# Where a nanobody meets a helix-turn-helix regulator

Start with one isoleucine on a helix of the target. It is greasy, it has polar neighbours, and a binder has to cover it without wasting the chances around it. The target is a helix-turn-helix transcriptional regulator from Bacillaceae, a member of a broad family best known for binding DNA.

Target sequence: MAYRIGKCLLTDRLRQIGMTQQQLAEKMGVSKQQVNRWCNDRQGMTMETAKNIASLVGLNCSDELYEWKRIPSRN

The binder is a nanobody, numbered here by simply counting along its chain.

Starting binder sequence: EVQLVESGGGLVQAGGSLRLFCAASGFILSTRGTAWLRQAPGKRREWVALINYGGNTYYADSVKDRFTISRDNAKNTVSLQMNSLKPEDTAIYFCARGDSSGRYLWGQGTQVTVSS

Modelled complex:
Amino acid sequence: MAYRIGKCLLTDRLRQIGMTQQQLAEKMGVSKQQVNRWCNDRQGMTMETAKNIASLVGLNCSDELYEWKRIPSRN
Amino acid sequence: EVQLVESGGGLVQAGGSLRLFCAASGFILSTRGTAWLRQAPGKRREWVALINYGGNTYYADSVKDRFTISRDNAKNTVSLQMNSLKPEDTAIYFCARGDSSGRYLWGQGTQVTVSS
């Protein structure tokens, strides 16, 4: 059994609470361009980054920032 | 069933204060973050404030130092104290809370109108 990371959901999470990429960037201490790279799947988040972003957007678990696909095992 | 209900809105003079409440039923608010959002006529819904599950608070620059978000775990409510209100604060205010799927639930909203 394995999991494959899917689409980043950060754009959707920001939209749902009305937070802009610029506002998140300011709270994270990074550039808006960096936030855009995460949102558009141009760069993955580190575990530490994902935990901090989840906290700032009101999520409990960092894996809620991504879709996850389960890869079936072969017999 | 899970519900969020906003209350405390009304008409207030510029410079005045209001306190909004967000009451949860069917779940405990403190296990996830709660945000306040607002939407003025003809504008996008915008983030106002957030209290995360750990109790840390965050504010949009436009309301920082005027608004205070807090959580009352005993009453299972989150509140927004709004001081030094301006006409620009006129909007429908919503509370929103993350669900177990990482999506957000929000209520029907409460109207705040600030007259000059």

Our isoleucine is the target's Ile17. In the starting model, the binder's Leu37 and Tyr104 rest against it. Nearby, binder Leu50 covers target Leu56, Val57 and Gly58, while binder Arg32 reaches target Asn60 and pairs with the acidic Glu64. Every structure here, and every gain, loss or tie, is a computer's estimate; none has been measured.

## Where CDR1 meets the base of CDR3

The first step pairs Ile28Thr in CDR1 with Gly98Pro in CDR3. Against the working design, the predicted result is better. Residue 28 has no steady target contact before or after. Gly98 has none either, but Pro98 rests against target Leu59, perhaps because proline offers greasy surface that glycine lacks. The pair can't be separated, and both mutations are carried forward.

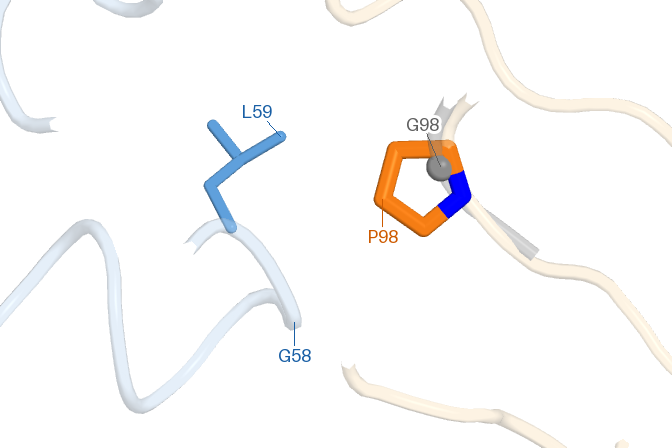
Gly98Pro, with the old side chain in gray, the new one in orange, and target residues Gly58 and Leu59 in blue. In every panel, a dashed line is a polar contact in that particular model; a bond that most other predictions lack is treated as absent in the text.

Next come Ala35Trp in CDR1 and Tyr104Trp in CDR3. Benchmarked against the working design, this variant ranks far lower for predicted binding. Ala35 only grazes target Ile17. Tyr104 does much more: it covers Gln16, Ile17 and Leu59, its backbone bonds to Gln16, and its side chain hydrogen-bonds to the backbone of Val57. With both tryptophans, the model finds no dependable docking. Added bulk may be the trouble, but we can't say at which position. The working design stays.

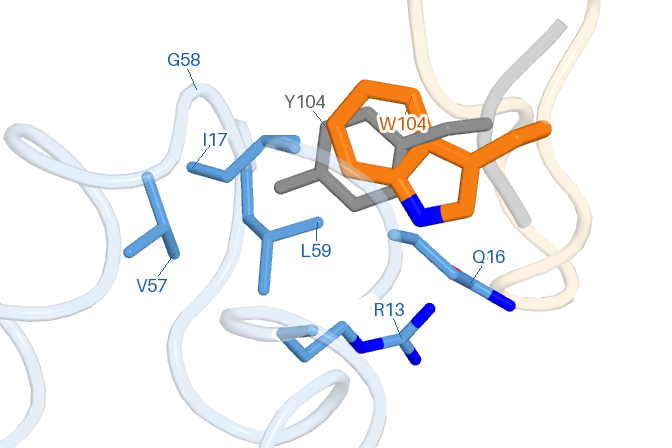
Tyr104Trp, with target residues Arg13, Gln16, Ile17, Val57, Gly58 and Leu59.

## The CDR2 floor and the CDR3 loop

This step combines Leu50Phe in CDR2 with Ser101Asn in CDR3. The variant is annotated as strongly affinity-lowering, as a prediction. Leu50 had covered target Leu56, Val57 and Gly58, and Ser101 had brushed Arg13 and Glu64. Now the docking is too uncertain to read. Phenylalanine may be too large for its place, though the asparagine shares the suspicion. Neither is kept.

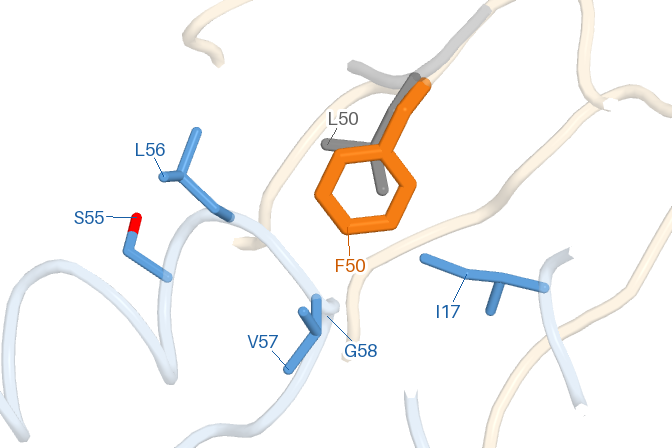
Leu50Phe, with target residues Ile17, Ser55, Leu56, Val57 and Gly58.

Ser101Phe now goes in alone. It is worth a look, because it isn't predicted to move binding noticeably. The serine lightly touches target Arg13 and Glu64; the phenylalanine lightly touches Arg13 only. With so little contact on either side of the swap, a tie is unsurprising. The serine stays.

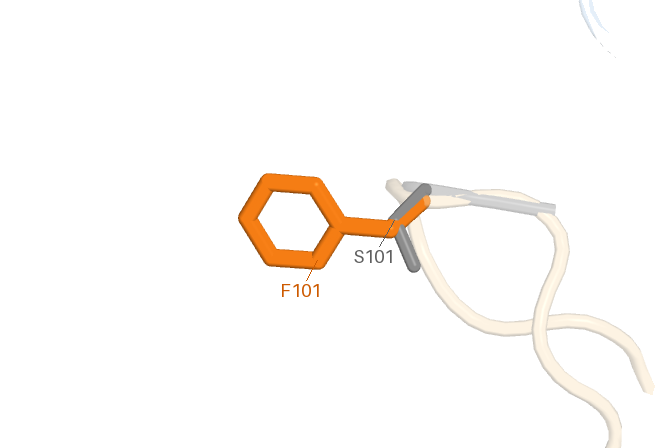
Ser101Phe, where no target residue is close enough to be drawn.

Tyr58Arg in CDR2 and Tyr104Arg in CDR3 form the next pair. The change seems to hurt predicted binding. Arg58 still rests on target Leu56, but Arg104 holds nothing steadily, so all of Tyr104's contacts go. Binder Arg32 also loses Asn60, and Leu50 trades Leu56 for Ile17. A positive charge at 104 may sit poorly near target Arg13. Both tyrosines remain.

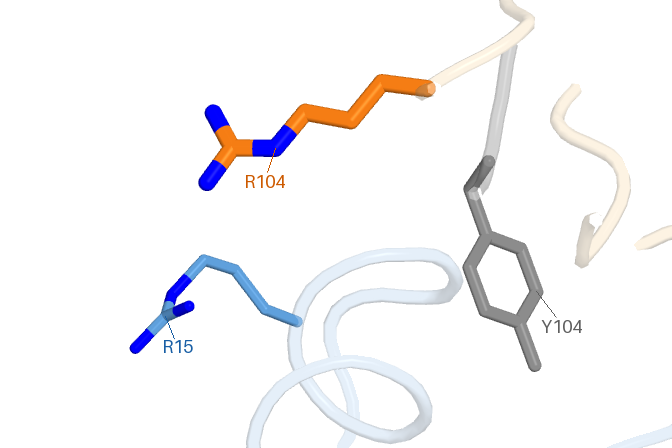
Tyr104Arg, with the old binder laid onto the new pose and target residue Arg15 drawn.

Back to Leu50Phe, this time by itself. Against the working design: far worse, by prediction. Again the model can't place the binder reliably. So this one mutation is enough to upset the docking, with no help from position 101. The likely reason is size, against the surface of Leu56, Val57 and Gly58. Leu50 stays.

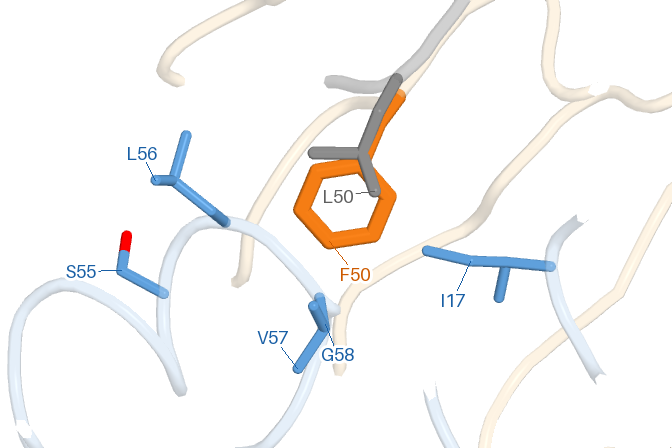
Leu50Phe on its own, with target residues Ile17, Ser55, Leu56, Val57 and Gly58.

Now the same position goes smaller: Leu50Ala, together with Asp99Leu in CDR3. Benchmarked against the working design, the variant ranks lower for predicted binding. Ala50 merely grazes Leu56, probably because it is too short to cover the patch. Leu99 loses the slight touch Asp99 had on target Glu64, and Arg32 drops its hydrogen bond to Asn60. The blame can't be divided, and neither mutation is kept.

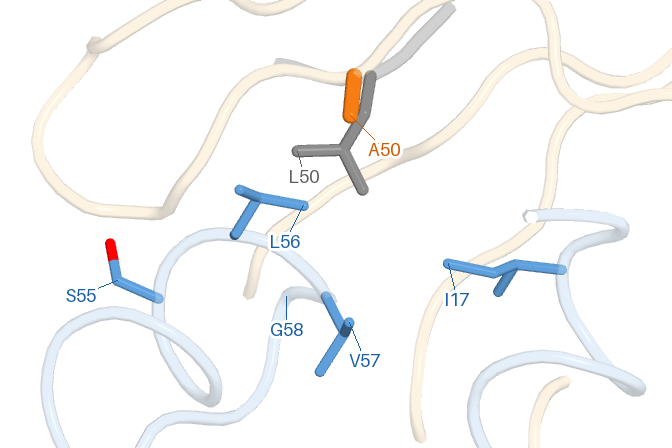
Leu50Ala, with target residues Ile17, Ser55, Leu56, Val57 and Gly58.

## Around Ile17 and Glu64

Here we have Ala35Val in CDR1 with Asp99Lys in CDR3. The variant is annotated as strongly affinity-enhancing, again a prediction. Val35 now rests against target Ile17, which Ala35 only brushed. Lys99 touches Glu64 as lightly as Asp99 did, but with opposite rather than like charge, which may help. Binder Arg45 gains a side-chain hydrogen bond to the backbone of Gln16, while Leu50 gives up Val57. We can't share out the credit; both mutations join the working design.

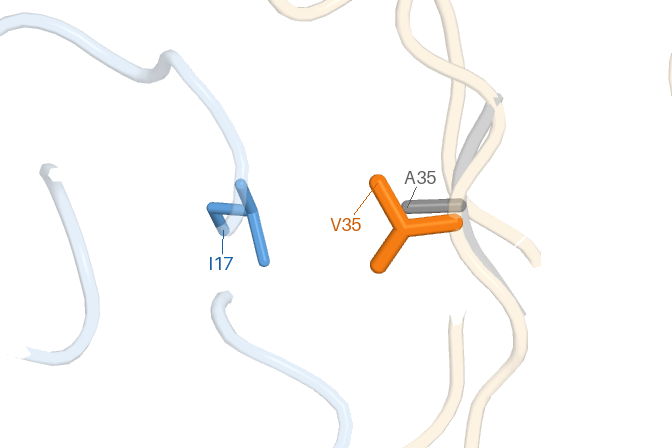
Ala35Val, with target residue Ile17.

The next pair is Thr31Asn in CDR1 and Pro98Val in CDR3. It is worth a look, because it is predicted to impair binding badly. Asn31 keeps the backbone hydrogen bond to target Asn60. Val98 keeps Leu59 but loses Gly58. Further off, Arg45 loses its bond to Gln16, and Tyr104 loses its packing on Arg13 and its backbone bond to Gln16. Valine is greasy too, so simple chemistry doesn't explain so large a drop. Thr31 and Pro98 stay.

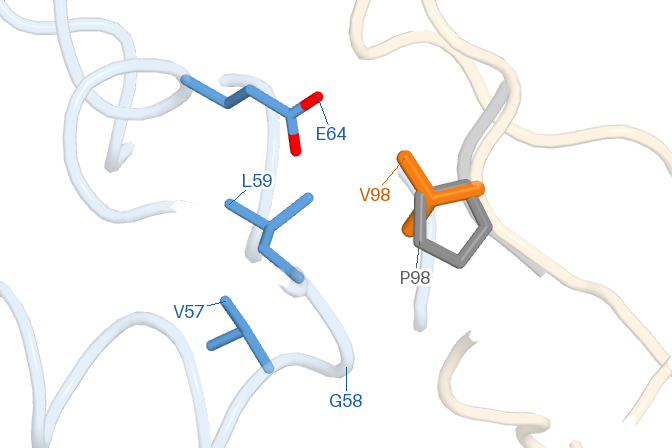
Pro98Val, with target residues Val57, Gly58, Leu59 and Glu64.

Ser101Phe returns, now alongside Val35 and Lys99. The change seems to help predicted binding. Ser101 has no steady contact in this background; Phe101 lightly touches target Leu9 and Arg13, perhaps because the larger ring offers more surface. The backbones of Lys99 and Arg103 gain hydrogen bonds to Arg13, and Trp47 gains a backbone-to-backbone bond with Ile17. The same mutation made no real difference earlier, so its surroundings matter. This time it is carried forward.

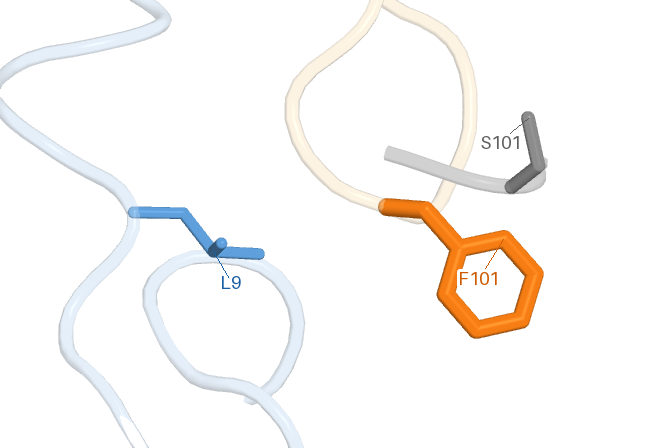
Ser101Phe in the newer background, with the old binder laid onto the new pose and target residue Leu9 drawn.

Tyr53Arg in CDR2 and Gly102Glu in CDR3 go in together. Against the working design, the prediction is far worse. Arg53 only skims target Asn60, where Tyr53 had packed. Glu102 gains Leu9 and keeps its backbone bond to Gln16. But Arg32 loses Asn60 entirely, possibly because a second positive charge now competes there, and Trp47 loses its bond with Ile17. Neither mutation is kept.

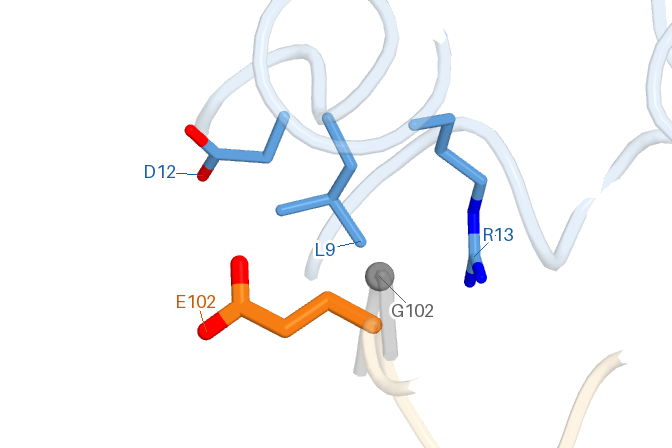
Gly102Glu, with target residues Leu9, Asp12 and Arg13.

Then a single, small change: Tyr104Phe. Benchmarked against the working design, it ranks far lower for predicted binding. The ring still covers Gln16, Ile17 and Leu59. What phenylalanine lacks is the hydroxyl, so the side-chain hydrogen bond to Val57's backbone is gone, a likely part of the cost. Packing on Arg13 and the backbone bond to Gln16 go too, as do the bonds from Arg45 and Trp47. Tyr104 stays.

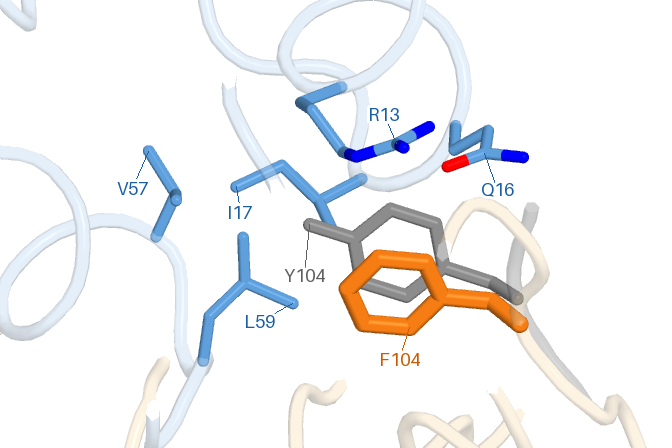
Tyr104Phe, with target residues Arg13, Gln16, Ile17, Val57 and Leu59.

## CDR2 and its neighbours

Two CDR2 mutations come next, Leu50Thr and Tyr58Phe. The variant is annotated as affinity-preserving, within the prediction. Thr50 still rests on target Leu56 and adds a side-chain hydrogen bond to its backbone. Phe58 covers Leu56 and Ser55. Asp61 gains a salt bridge with Lys27, while Arg32 loses its packing on Asn60 and Trp47 shifts its footing. Gains and losses may simply cancel. The working design is unchanged.

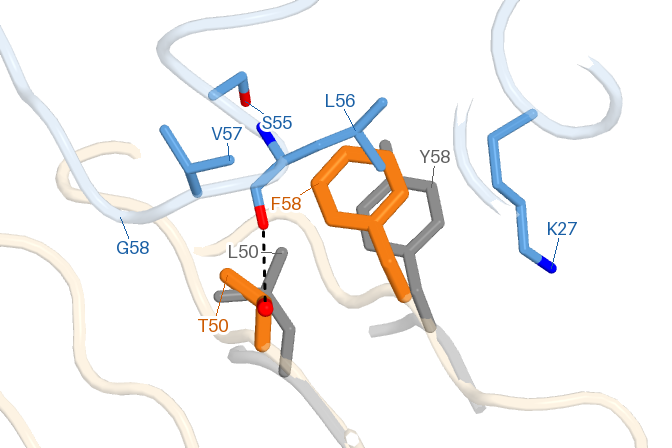
Leu50Thr and Tyr58Phe, with target residues Lys27, Ser55, Leu56, Val57 and Gly58.

Val35Ala, a reversal in CDR1, is joined by Tyr53Lys in CDR2. The pair is worth a look, because it is predicted to impair binding. Ala35 falls back to grazing target Ile17, as expected of a smaller side chain. Lys53 still packs on Asn60, yet Arg32 loses its hold there. Trp47 and Leu50 pick up Ile17 and Val57, apparently without making up the difference. Val35 and Tyr53 stay.

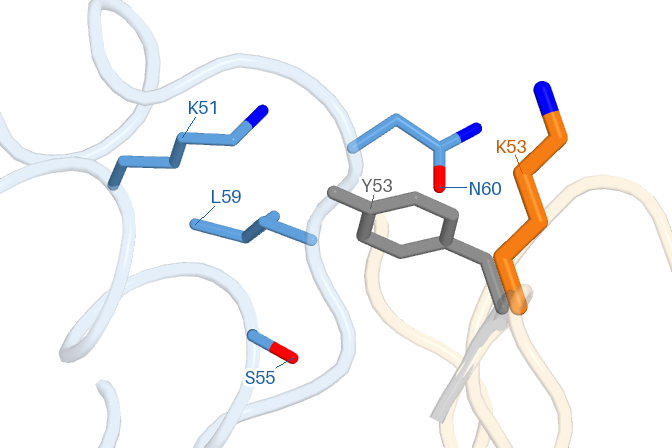
Tyr53Lys, with target residues Lys51, Ser55, Leu59 and Asn60.

Phe101Val tests the CDR3 ring alone. The change seems to hurt predicted binding. Val101 touches the same Leu9 and Arg13, just as lightly, so its own contacts don't explain the result. The losses lie elsewhere: Arg32 with Asn60, and Trp47's bond with Ile17. Valine's smaller size may support the loop less well. Phe101 stays.

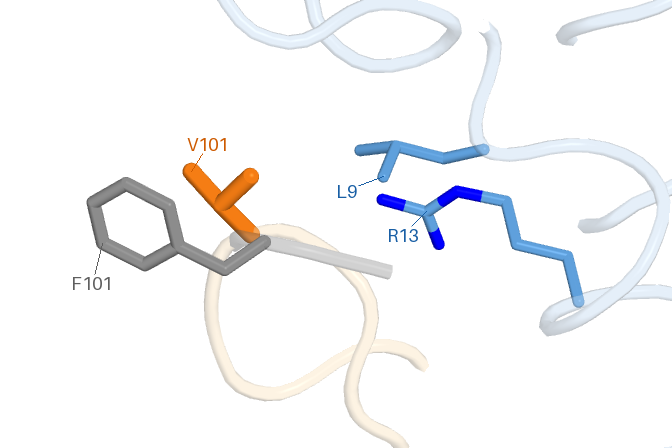
Phe101Val, with target residues Leu9 and Arg13.

Asn52Leu, in CDR2, is also a lone mutation. Against the working design: far worse, as predicted. Asn52 only brushes target Ser55, yet with leucine the docking becomes unreliable. Putting a greasy side chain beside a polar serine may be the mismatch. Asn52 stays.

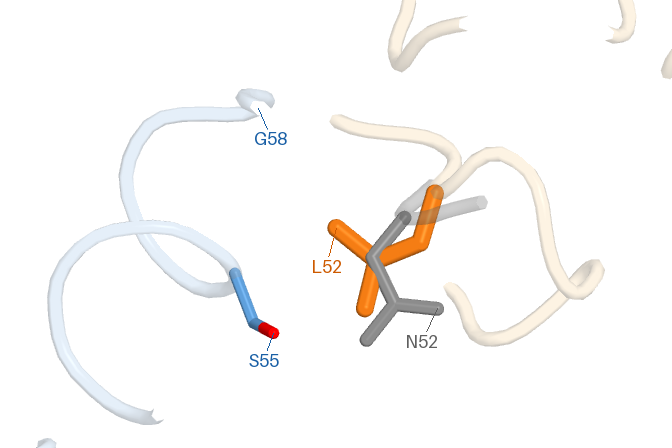
Asn52Leu, with target residues Ser55 and Gly58.

Next, Tyr53Ser in CDR2 and Pro98Ile in CDR3. Benchmarked against the working design, the variant ranks far lower for predicted binding. Ser53 hydrogen-bonds to Asn60 but is too small to replace the tyrosine's surface. Ile98 gains Ile17 and loses Leu59. Arg32, Arg45 and Trp47 each lose a hydrogen bond, though Leu50 and Asn52 gain contacts. The tally doesn't fully explain the fall. Neither mutation is kept.

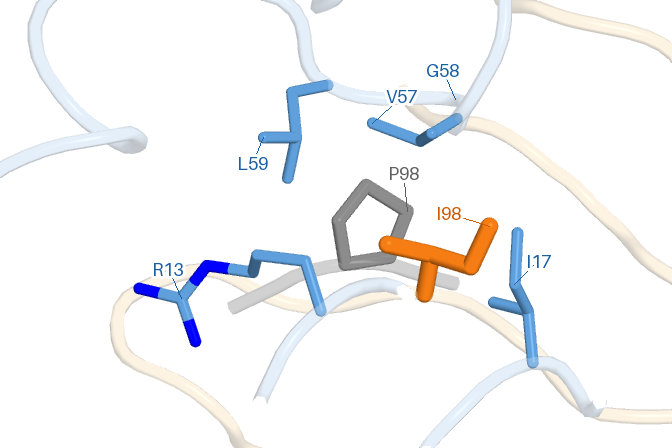
Pro98Ile, with target residues Arg13, Ile17, Val57, Gly58 and Leu59.

Gly33Tyr in CDR1 now meets Phe101Asp in CDR3. The variant is annotated as strongly affinity-lowering, by prediction. Gly33 had shared a backbone-to-backbone hydrogen bond with target Gly58; now no trustworthy docking remains. A bulky tyrosine may crowd that close approach, but the aspartate could contribute. Both are set aside.

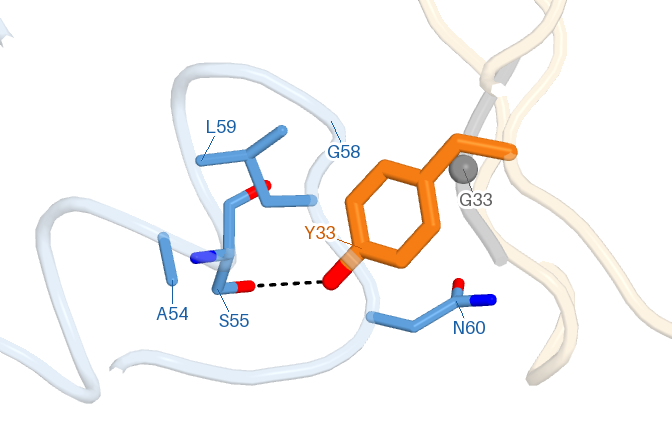
Gly33Tyr, with target residues Ala54, Ser55, Gly58, Leu59 and Asn60.

## The whole interface

The overall best is the working design that took on Ser101Phe. It carries Ile28Thr, Ala35Val, Gly98Pro, Asp99Lys and Ser101Phe, and is predicted to bind far better than the start.

Final binder sequence: EVQLVESGGGLVQAGGSLRLFCAASGFTLSTRGTVWLRQAPGKRREWVALINYGGNTYYADSVKDRFTISRDNAKNTVSLQMNSLKPEDTAIYFCARPKSFGRYLWGQGTQVTVSS

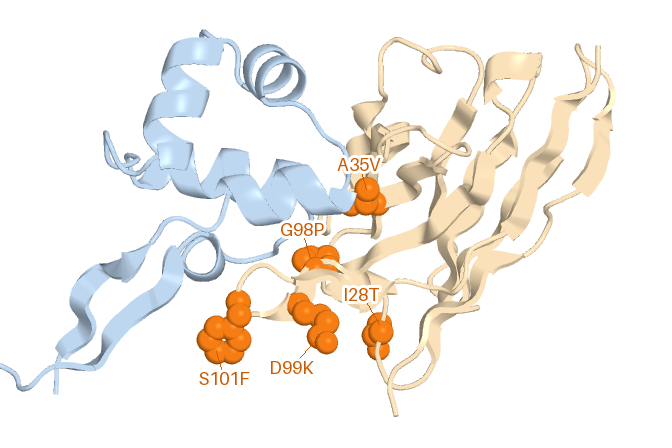
The whole final complex, target in pale blue and binder in pale orange, with the side chains that differ from the start as orange spheres.

## What this target wants from a binder

The predictions favor a tyrosine at 104, with both its ring and its hydroxyl: phenylalanine alone costs dearly, and tryptophan and arginine fare badly in pairs. At 50, they favor a mid-sized side chain over Leu56. Phenylalanine is to be avoided, alanine looks too small, and threonine is tolerated alongside Phe58.

Facing Ile17, valine at 35 looks better than alanine, though both comparisons came with a partner mutation. Lysine at 99 suits acidic Glu64 on paper, with the same caution. Phenylalanine at 101 is favored over serine or valine in the later background. Asn52 is best left polar; leucine alone upsets the docking.

Other lessons are softer, because every test was paired. Keep Tyr53 over Asn60, where arginine, lysine and serine all accompany losses. Keep Pro98 near Gly58 and Leu59, and keep Gly33 small. Arg32 was never mutated, but its contacts with Asn60 and Glu64 make it a sensible residue to protect.